# Design review: a nanobody against the Dysgonomonas minor capsid protein

Target, the minor capsid protein from Dysgonomonas (possibly one domain of it): MNLNYDIQKIEKALAEAIRIGNVTEKVFLGQRPNLKDTSMTDFTVVSVASQITDLSALGTCMCQIELFAKNLSNGEKNATKLSLLYSRLLTIFPIQNDIYLFDIHPTVIPLGDDNYGYNVIAILIQTHIKTL

Starting binder, a nanobody, with residues counted straight along the chain: QVQLVESGGGSVQPGGSLRLSCVVSGYTSNITDIGWFRQVPGKGLEWVSGIDLEDGITYYADSVKGRFTISQDNAKNTVYLQMNSLKPEDTAMYYCAALAIDYDELTITYYWGKGTQVTVSS

This is the structural model for those sequences.
Amino acid sequence: MNLNYDIQKIEKALAEAIRIGNVTEKVFLGQRPNLKDTSMTDFTVVSVASQITDLSALGTCMCQIELFAKNLSNGEKNATKLSLLYSRLLTIFPIQNDIYLFDIHPTVIPLGDDNYGYNVIAILIQTHIKTL
Amino acid sequence: QVQLVESGGGSVQPGGSLRLSCVVSGYTSNITDIGWFRQVPGKGLEWVSGIDLEDGITYYADSVKGRFTISQDNAKNTVYLQMNSLKPEDTAMYYCAALAIDYDELTITYYWGKGTQVTVSS
Repeated sequence: MNLNYDIQKIEKALAEAIRIGNVTEKVFLGQRPNLKDTSMTDFTVVSVASQITDLSALGTCMCQIELFAKNLSNGEKNATKLSLLYSRLLTIFPIQNDIYLFDIHPTVIPLGDDNYGYNVIAILIQTHIKTL
Repeated sequence: QVQLVESGGGSVQPGGSLRLSCVVSGYTSNITDIGWFRQVPGKGLEWVSGIDLEDGITYYADSVKGRFTISQDNAKNTVYLQMNSLKPEDTAMYYCAALAIDYDELTITYYWGKGTQVTVSS
């Protein structure tokens, strides 16, 4: 198995770029956190959302970024904050290093209220992986 | 407790070279990368370079690619940033940072050094 195809390495690389770009302070890998006992500000979840396909010269997959904006104190969606987080996200792409190229796919998916105090949008990320 | 101590900053003329050092102590197994950030006063932090400690693969911001080289010396627990062909826009406070994965929370965390000043001017 190509070490660059390690799901956690891919997710770490994307999460690092999001944190460096100051999209949100907290970035989680693979799955959303359990929020029952915590009061958190906005956060991001990154995940590998498709199989990894080896095309010999490079690998490809789709990643997903979920932006979680904390609802207003009255429980309503903070649409202004969601727009701000999305605009911050757009400014950091495309992301490229010696191994990965991440680029925003032009699809934004409104996932709605997560029933734990956040409204969520998902963004798909076209991912290219240099083979070793 | 992870601690990072930077050294090697200073003043140099344009086109010159400096080598920054970051001595890391209190290593934990969840640290995956060491890297360098920089900050110009009044501006945000800018990522400069990183090295994955497991496989030694290096990463660079476009603004420094070809001029800066990150490397590690595991015997001394030290990461270096060799900065060549320095430009006035490289003037900044340079911070060493360790990236860790928190496996209980499934999140990333940075540990930061105190910084070392690099000044490029004629």

The structures and the binding outcomes below are all computational estimates drawn from modelled interfaces; none of them has been measured.

## p.Thr32Glu with p.Tyr59Leu

The starting design is the first reference. This step makes two substitutions in it, p.Thr32Glu in CDR1 and p.Tyr59Leu in CDR2. The pair is a poorer predicted binder, and the reference stands. In the reference, Thr32 makes only marginal contact with the target's Lys12, while Tyr59 lies against the target's Asn97 and Ile99. The model cannot place the variant reliably, so its new contacts are unknown. A negative charge near Lys12 looks favourable on paper. The loss of the aromatic ring at 59 may matter more, but the two changes are not separated.

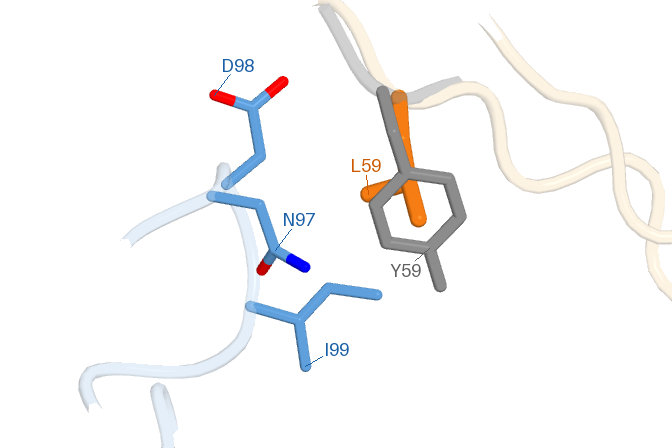
Close-up of p.Tyr59Leu, with the old side chain in gray, the new one in orange and the target's Asn97, Asp98 and Ile99 in blue. Only one of the repeated predictions is pictured each time, with dashes for its possible hydrogen bonds; the discussion ignores those that don't recur across predictions.

## p.Leu106Gly

Here the substitution is p.Leu106Gly, in CDR3. By the model, the variant is less likely to bind than the reference, which is kept. Leu106 pairs backbone to backbone with the target's Leu29 through a hydrogen bond, and its side chain rests on the target's Gln31. Glycine has no side chain to offer Gln31, and it makes the loop more flexible, which may be why the model no longer finds a dependable pose.

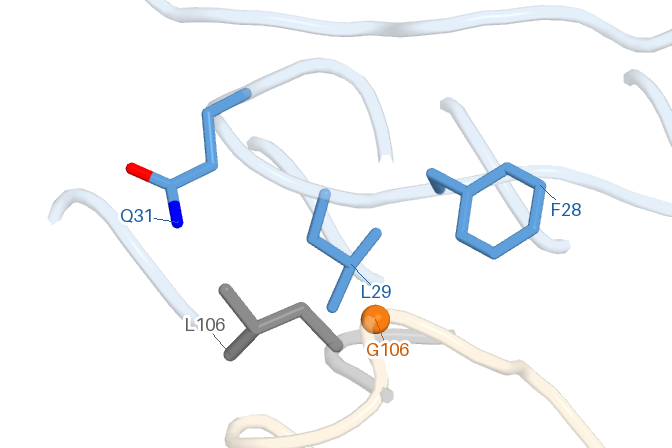
Close-up of p.Leu106Gly, laid onto the earlier design's pose, with the target's Phe28, Leu29 and Gln31.

## p.Ile108Leu

One CDR3 residue changes, p.Ile108Leu. The predicted effect is negative, and the reference stays as it was. Ile108 nestles among the target's Ala15, Arg19 and Leu29. Leucine is just as greasy and the same size, but it branches at a different point, so the likeliest problem is shape. The variant's own contacts cannot be read, because its modelled placement is not trustworthy.

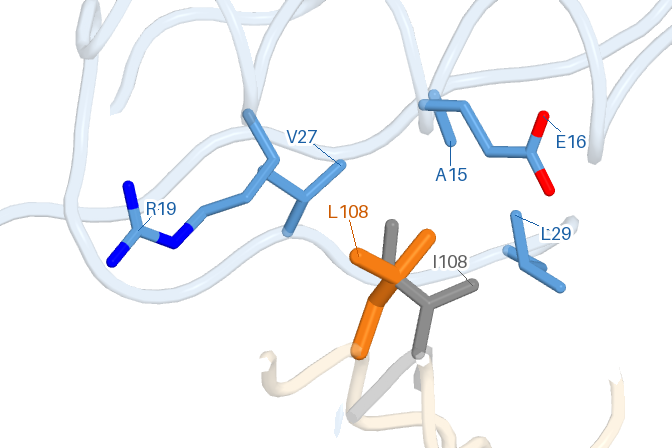
Close-up of p.Ile108Leu, with the target's Ala15, Glu16, Arg19, Val27 and Leu29.

## p.Leu99Ile

This step carries p.Leu99Ile, also in CDR3. It is expected to reduce affinity, so the reference is unchanged. Leu99 sits over the target's Lys12 and Glu16, touching both. This swap is the reverse of the previous one, again with size and greasiness preserved. Side-chain shape is therefore a reasonable suspect here too, though the model offers no reliable pose to confirm it.

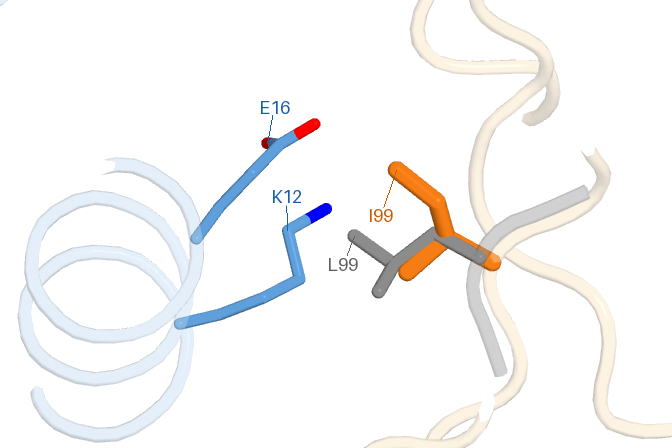
Close-up of p.Leu99Ile, laid onto the earlier design's pose, with the target's Lys12 and Glu16.

## p.Asp52Tyr

In CDR2, the substitution is p.Asp52Tyr. The variant is a poorer predicted binder, and nothing is carried forward. Asp52 forms a salt bridge with the target's Lys12. Tyrosine is neutral and cannot replace that bond, which probably accounts for at least part of the loss. The interface is no longer placed with any certainty.

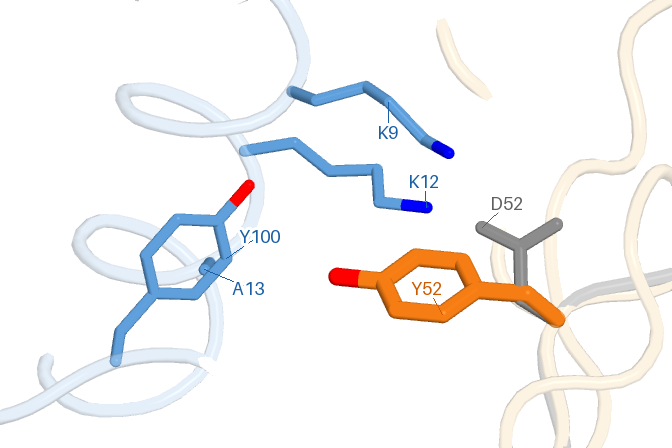
Close-up of p.Asp52Tyr, laid onto the earlier design's pose, with the target's Lys9, Lys12, Ala13 and Tyr100.

## p.Tyr110Phe

The substitution is p.Tyr110Phe, near the end of CDR3. It is expected to enhance affinity, and the variant becomes the new reference. Tyr110 hydrogen-bonds to the target's Glu16 and lies against Glu16 and Arg19. Phe110 gives up that hydrogen bond, keeps both neighbours and adds contact with the target's Ile20. A plain, nonpolar ring may simply suit Ile20 better.

Other contacts shift as well. Asp52 now bridges to the target's Lys9 in addition to Lys12, Thr32 hydrogen-bonds to Lys12, and Trp47 moves from Ile20 to Asn97.

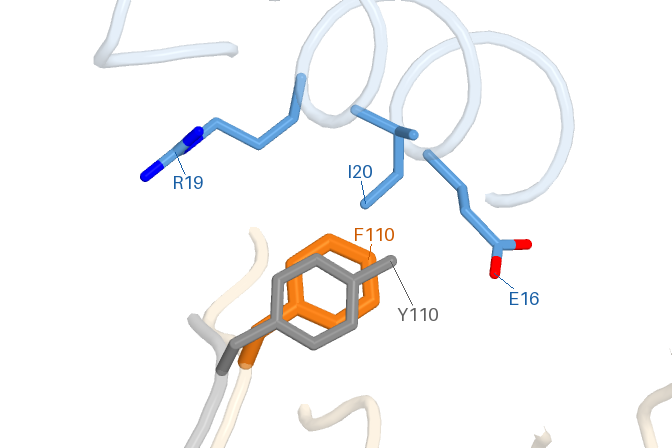
Close-up of p.Tyr110Phe, with the target's Glu16, Arg19 and Ile20.

## p.Ile108Leu, on the Phe110 reference

The substitution p.Ile108Leu returns, now alongside Phe110. The predicted effect is strongly negative, and the reference holds. In this reference, Ile108 touches the target's Ala15 and Leu29. As before, the leucine variant has no pose worth interpreting. The same change now fails in two backgrounds, which fits the idea that this site is sensitive to side-chain shape and not just to greasiness.

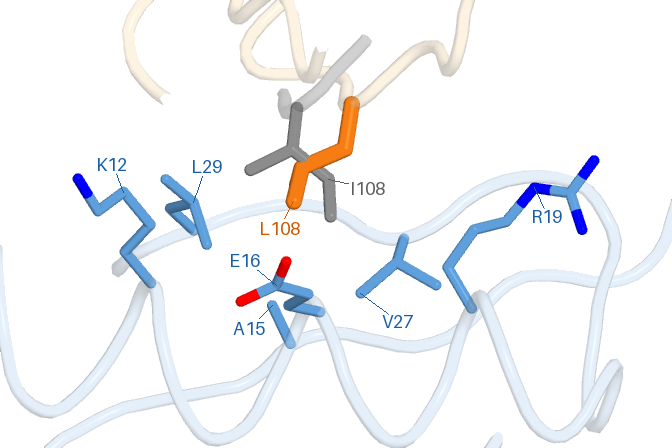
Close-up of p.Ile108Leu in the Phe110 background, with the target's Lys12, Ala15, Glu16, Arg19, Val27 and Leu29.

## p.Asp55Glu with p.Leu99Tyr

Two substitutions are made together, p.Asp55Glu in CDR2 and p.Leu99Tyr in CDR3. The variant is much less likely to bind, by the model, and is dropped. Asp55 holds a salt bridge with the target's Lys9 and touches Leu3, while Leu99 rests on Lys12. Glutamate keeps the negative charge, so lost charge does not explain the result. Tyrosine is bulkier than leucine and might not fit, but the pair leaves the blame unassigned, and no reliable pose helps to settle it.

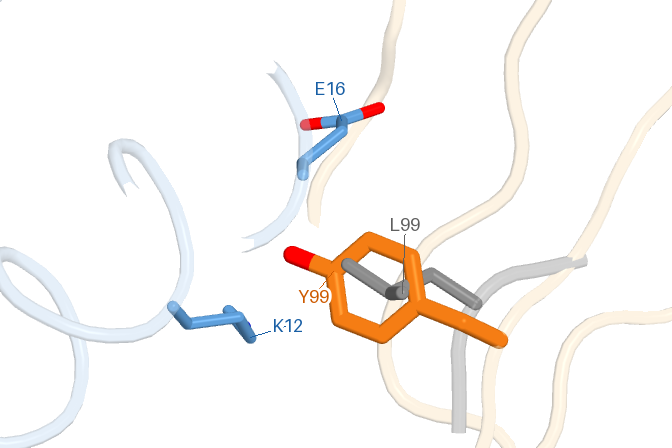
Close-up of p.Leu99Tyr, laid onto the earlier design's pose, with the target's Lys12 and Glu16.

## p.Leu106Gly with p.Thr107Leu

Neighbouring CDR3 residues change together, p.Leu106Gly and p.Thr107Leu. The pair is a far better predicted binder, and both substitutions enter the reference.

Gly106 keeps the backbone hydrogen bond with the target's Leu29 but loses the contact with Gln31. Thr107 had a side-chain hydrogen bond to the backbone of the target's Val27 and a contact with Phe28; Leu107 trades the bond for contact with Lys26 while staying on Phe28. Next door, Ile108 gains a backbone hydrogen bond with Val27 and touches its side chain. Elsewhere, Tyr59 picks up Asn97, while Thr32 loses its bond to Lys12 and Ile101 its contact with Gln8.

The greasier residue at 107 may suit Phe28. Glycine alone did poorly in the starting design, however, and Leu107 has not been modelled alone, so the gain belongs to the pair.

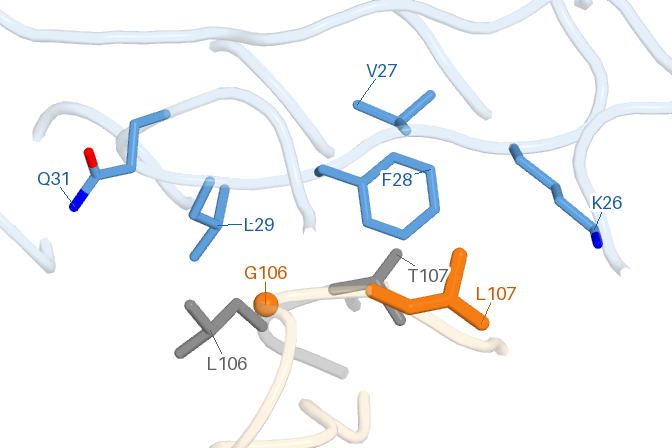
Close-up of p.Leu106Gly and p.Thr107Leu, with the target's Lys26, Val27, Phe28, Leu29 and Gln31.

## p.Phe110Pro

The next substitution is p.Phe110Pro. It is expected to reduce affinity sharply, and Phe110 stays. The phenylalanine covers the target's Glu16, Arg19 and Ile20, whereas proline reaches only Arg19. Leu99 gains contact with Glu16 and Tyr103 with Gln8, but Tyr60 lets go of Asp98. The small, non-aromatic proline probably cannot fill the space the ring occupied.

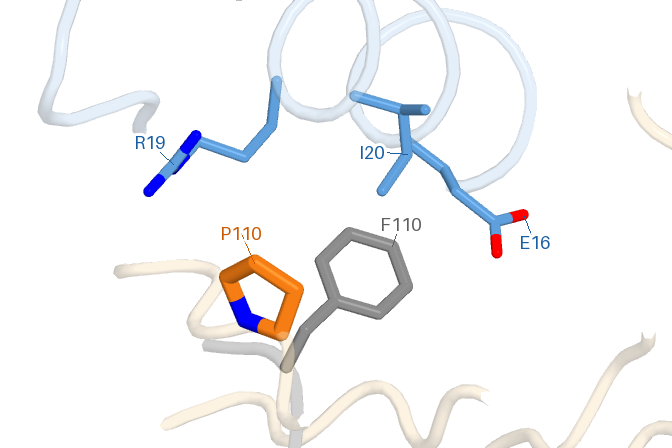
Close-up of p.Phe110Pro, with the target's Glu16, Arg19 and Ile20.

## p.Asp52Trp with p.Ile108Phe

This step pairs p.Asp52Trp in CDR2 with p.Ile108Phe in CDR3. The predicted effect is strongly negative, and neither is kept. Asp52 bridges to both Lys9 and Lys12 of the target. Ile108 touches Ala15, Arg19, Val27 and Leu29, and shares a backbone hydrogen bond with Val27. Tryptophan removes the charge that the two lysines attract, a likely cost, but the bulkier ring at 108 could be equally to blame. The model does not settle on a pose.

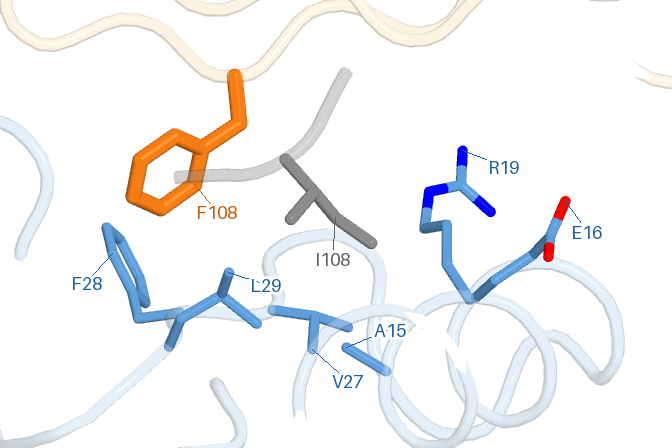
Close-up of p.Ile108Phe, laid onto the earlier design's pose, with the target's Ala15, Glu16, Arg19, Val27, Phe28 and Leu29.

## p.Ile108Ala

Position 108 changes alone, as p.Ile108Ala. The variant is a much poorer predicted binder, and the reference remains. Ala108 retains the backbone hydrogen bond with the target's Val27 and still touches that residue, but loses Ala15, Arg19 and Leu29. Glu54 gains a salt bridge with Lys12 and Tyr103 a contact with Gln8, while Tyr60 loses Asp98 and Trp112 loses Ile20. Alanine is probably too small to fill the site, and the backbone bond does not make up for it.

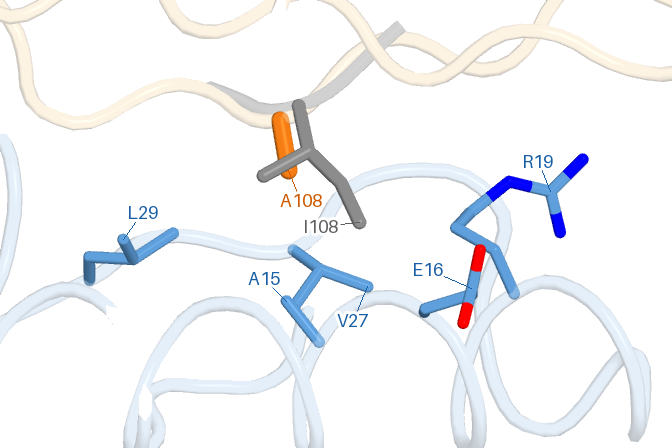
Close-up of p.Ile108Ala, with the target's Ala15, Glu16, Arg19, Val27 and Leu29.

## p.Ile57Thr

In CDR2, the substitution is p.Ile57Thr. The variant is more likely to bind, by the model, and becomes the reference. Ile57 only grazes the target's Lys9 and Ile99. Thr57 instead forms a hydrogen bond to Lys9. A polar side chain plausibly suits a charged lysine better than a greasy one does.

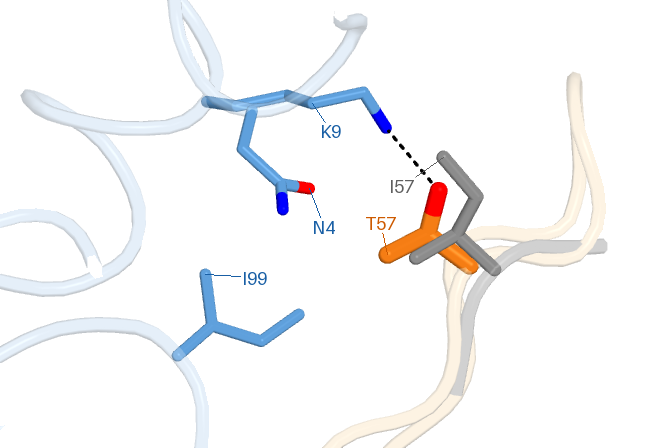
Close-up of p.Ile57Thr, with the target's Asn4, Lys9 and Ile99.

## p.Asp55Thr

Nearby in CDR2, the substitution is p.Asp55Thr. It is expected to reduce affinity by a wide margin, so Asp55 stays. That aspartate forms a salt bridge with the target's Lys9, and threonine has no charge with which to replace it. This is the probable cause, although the variant's pose is too uncertain to show what takes its place.

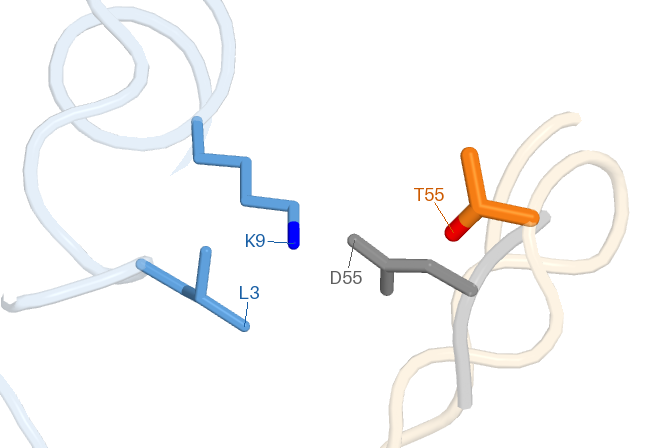
Close-up of p.Asp55Thr, with the target's Leu3 and Lys9.

## p.Leu107Pro with p.Ile108Leu

Two adjacent CDR3 residues change, p.Leu107Pro and p.Ile108Leu. Together they make a poorer predicted binder, and the reference is retained. Pro107 still touches the target's Lys26 and Phe28. Leu108 keeps Ala15, Arg19, Leu29 and the backbone hydrogen bond with Val27, losing only its side-chain contact with Val27. Tyr103 gains Gln8, but Gly106 loses its backbone bond with Leu29. Proline's rigid backbone may disturb that pairing, though the two changes cannot be told apart.

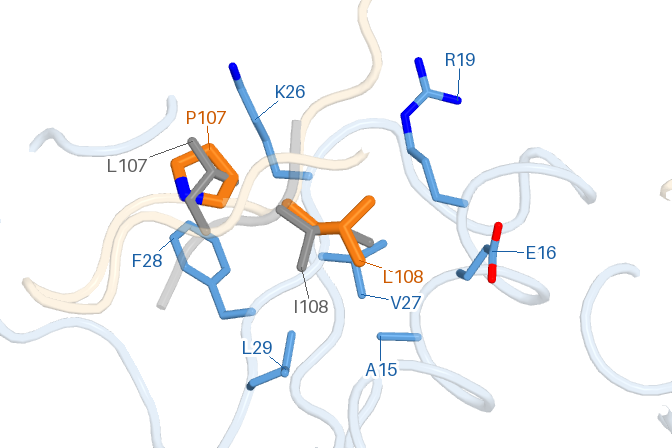
Close-up of p.Ile108Leu and p.Leu107Pro, with the target's Ala15, Glu16, Arg19, Lys26, Val27, Phe28 and Leu29.

## The best design

The last reference is the overall best, and a far better predicted binder than the starting design. It carries p.Tyr110Phe, p.Leu106Gly, p.Thr107Leu and p.Ile57Thr.

Best design: QVQLVESGGGSVQPGGSLRLSCVVSGYTSNITDIGWFRQVPGKGLEWVSGIDLEDGTTYYADSVKGRFTISQDNAKNTVYLQMNSLKPEDTAMYYCAALAIDYDEGLITFYWGKGTQVTVSS

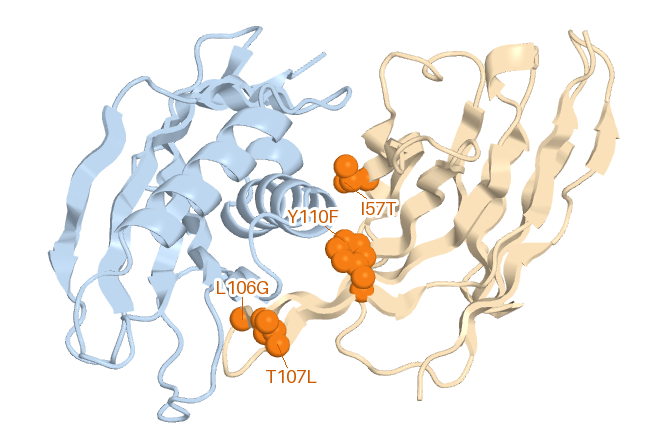
The whole complex, target in pale blue and binder in pale orange, with the side chains that differ from the start as orange spheres.

## What this target wants from a binder

The predictions favor negative charge facing the target's Lys9 and Lys12. Asp52 and Asp55 supply it, and neutral replacements fare badly at both, although the tryptophan at 52 came with a second change. Even glutamate at 55 is doubtful, having been modelled only beside another substitution. Asp33 also bridges to Lys12 but was never varied. At 57, a small polar residue that can hydrogen-bond to Lys9 is preferred to isoleucine.

CDR3 needs a close greasy fit. Position 108 favors isoleucine against Ala15, Arg19, Val27 and Leu29: alanine and leucine each lose when changed alone, and phenylalanine loses in a pair. Leucine is the safest choice at 99. Position 110 calls for an aromatic ring, better phenylalanine than tyrosine, beside Glu16, Arg19 and Ile20, and proline there is best avoided.

Glycine at 106 and leucine at 107 are best treated as a unit, since glycine alone did poorly in the starting design. Proline at 107 looks risky, but it was modelled only together with a change at 108. Tyr59, against Asn97, Ile99 and Tyr100, is worth keeping for now, since its one replacement was also part of a losing pair.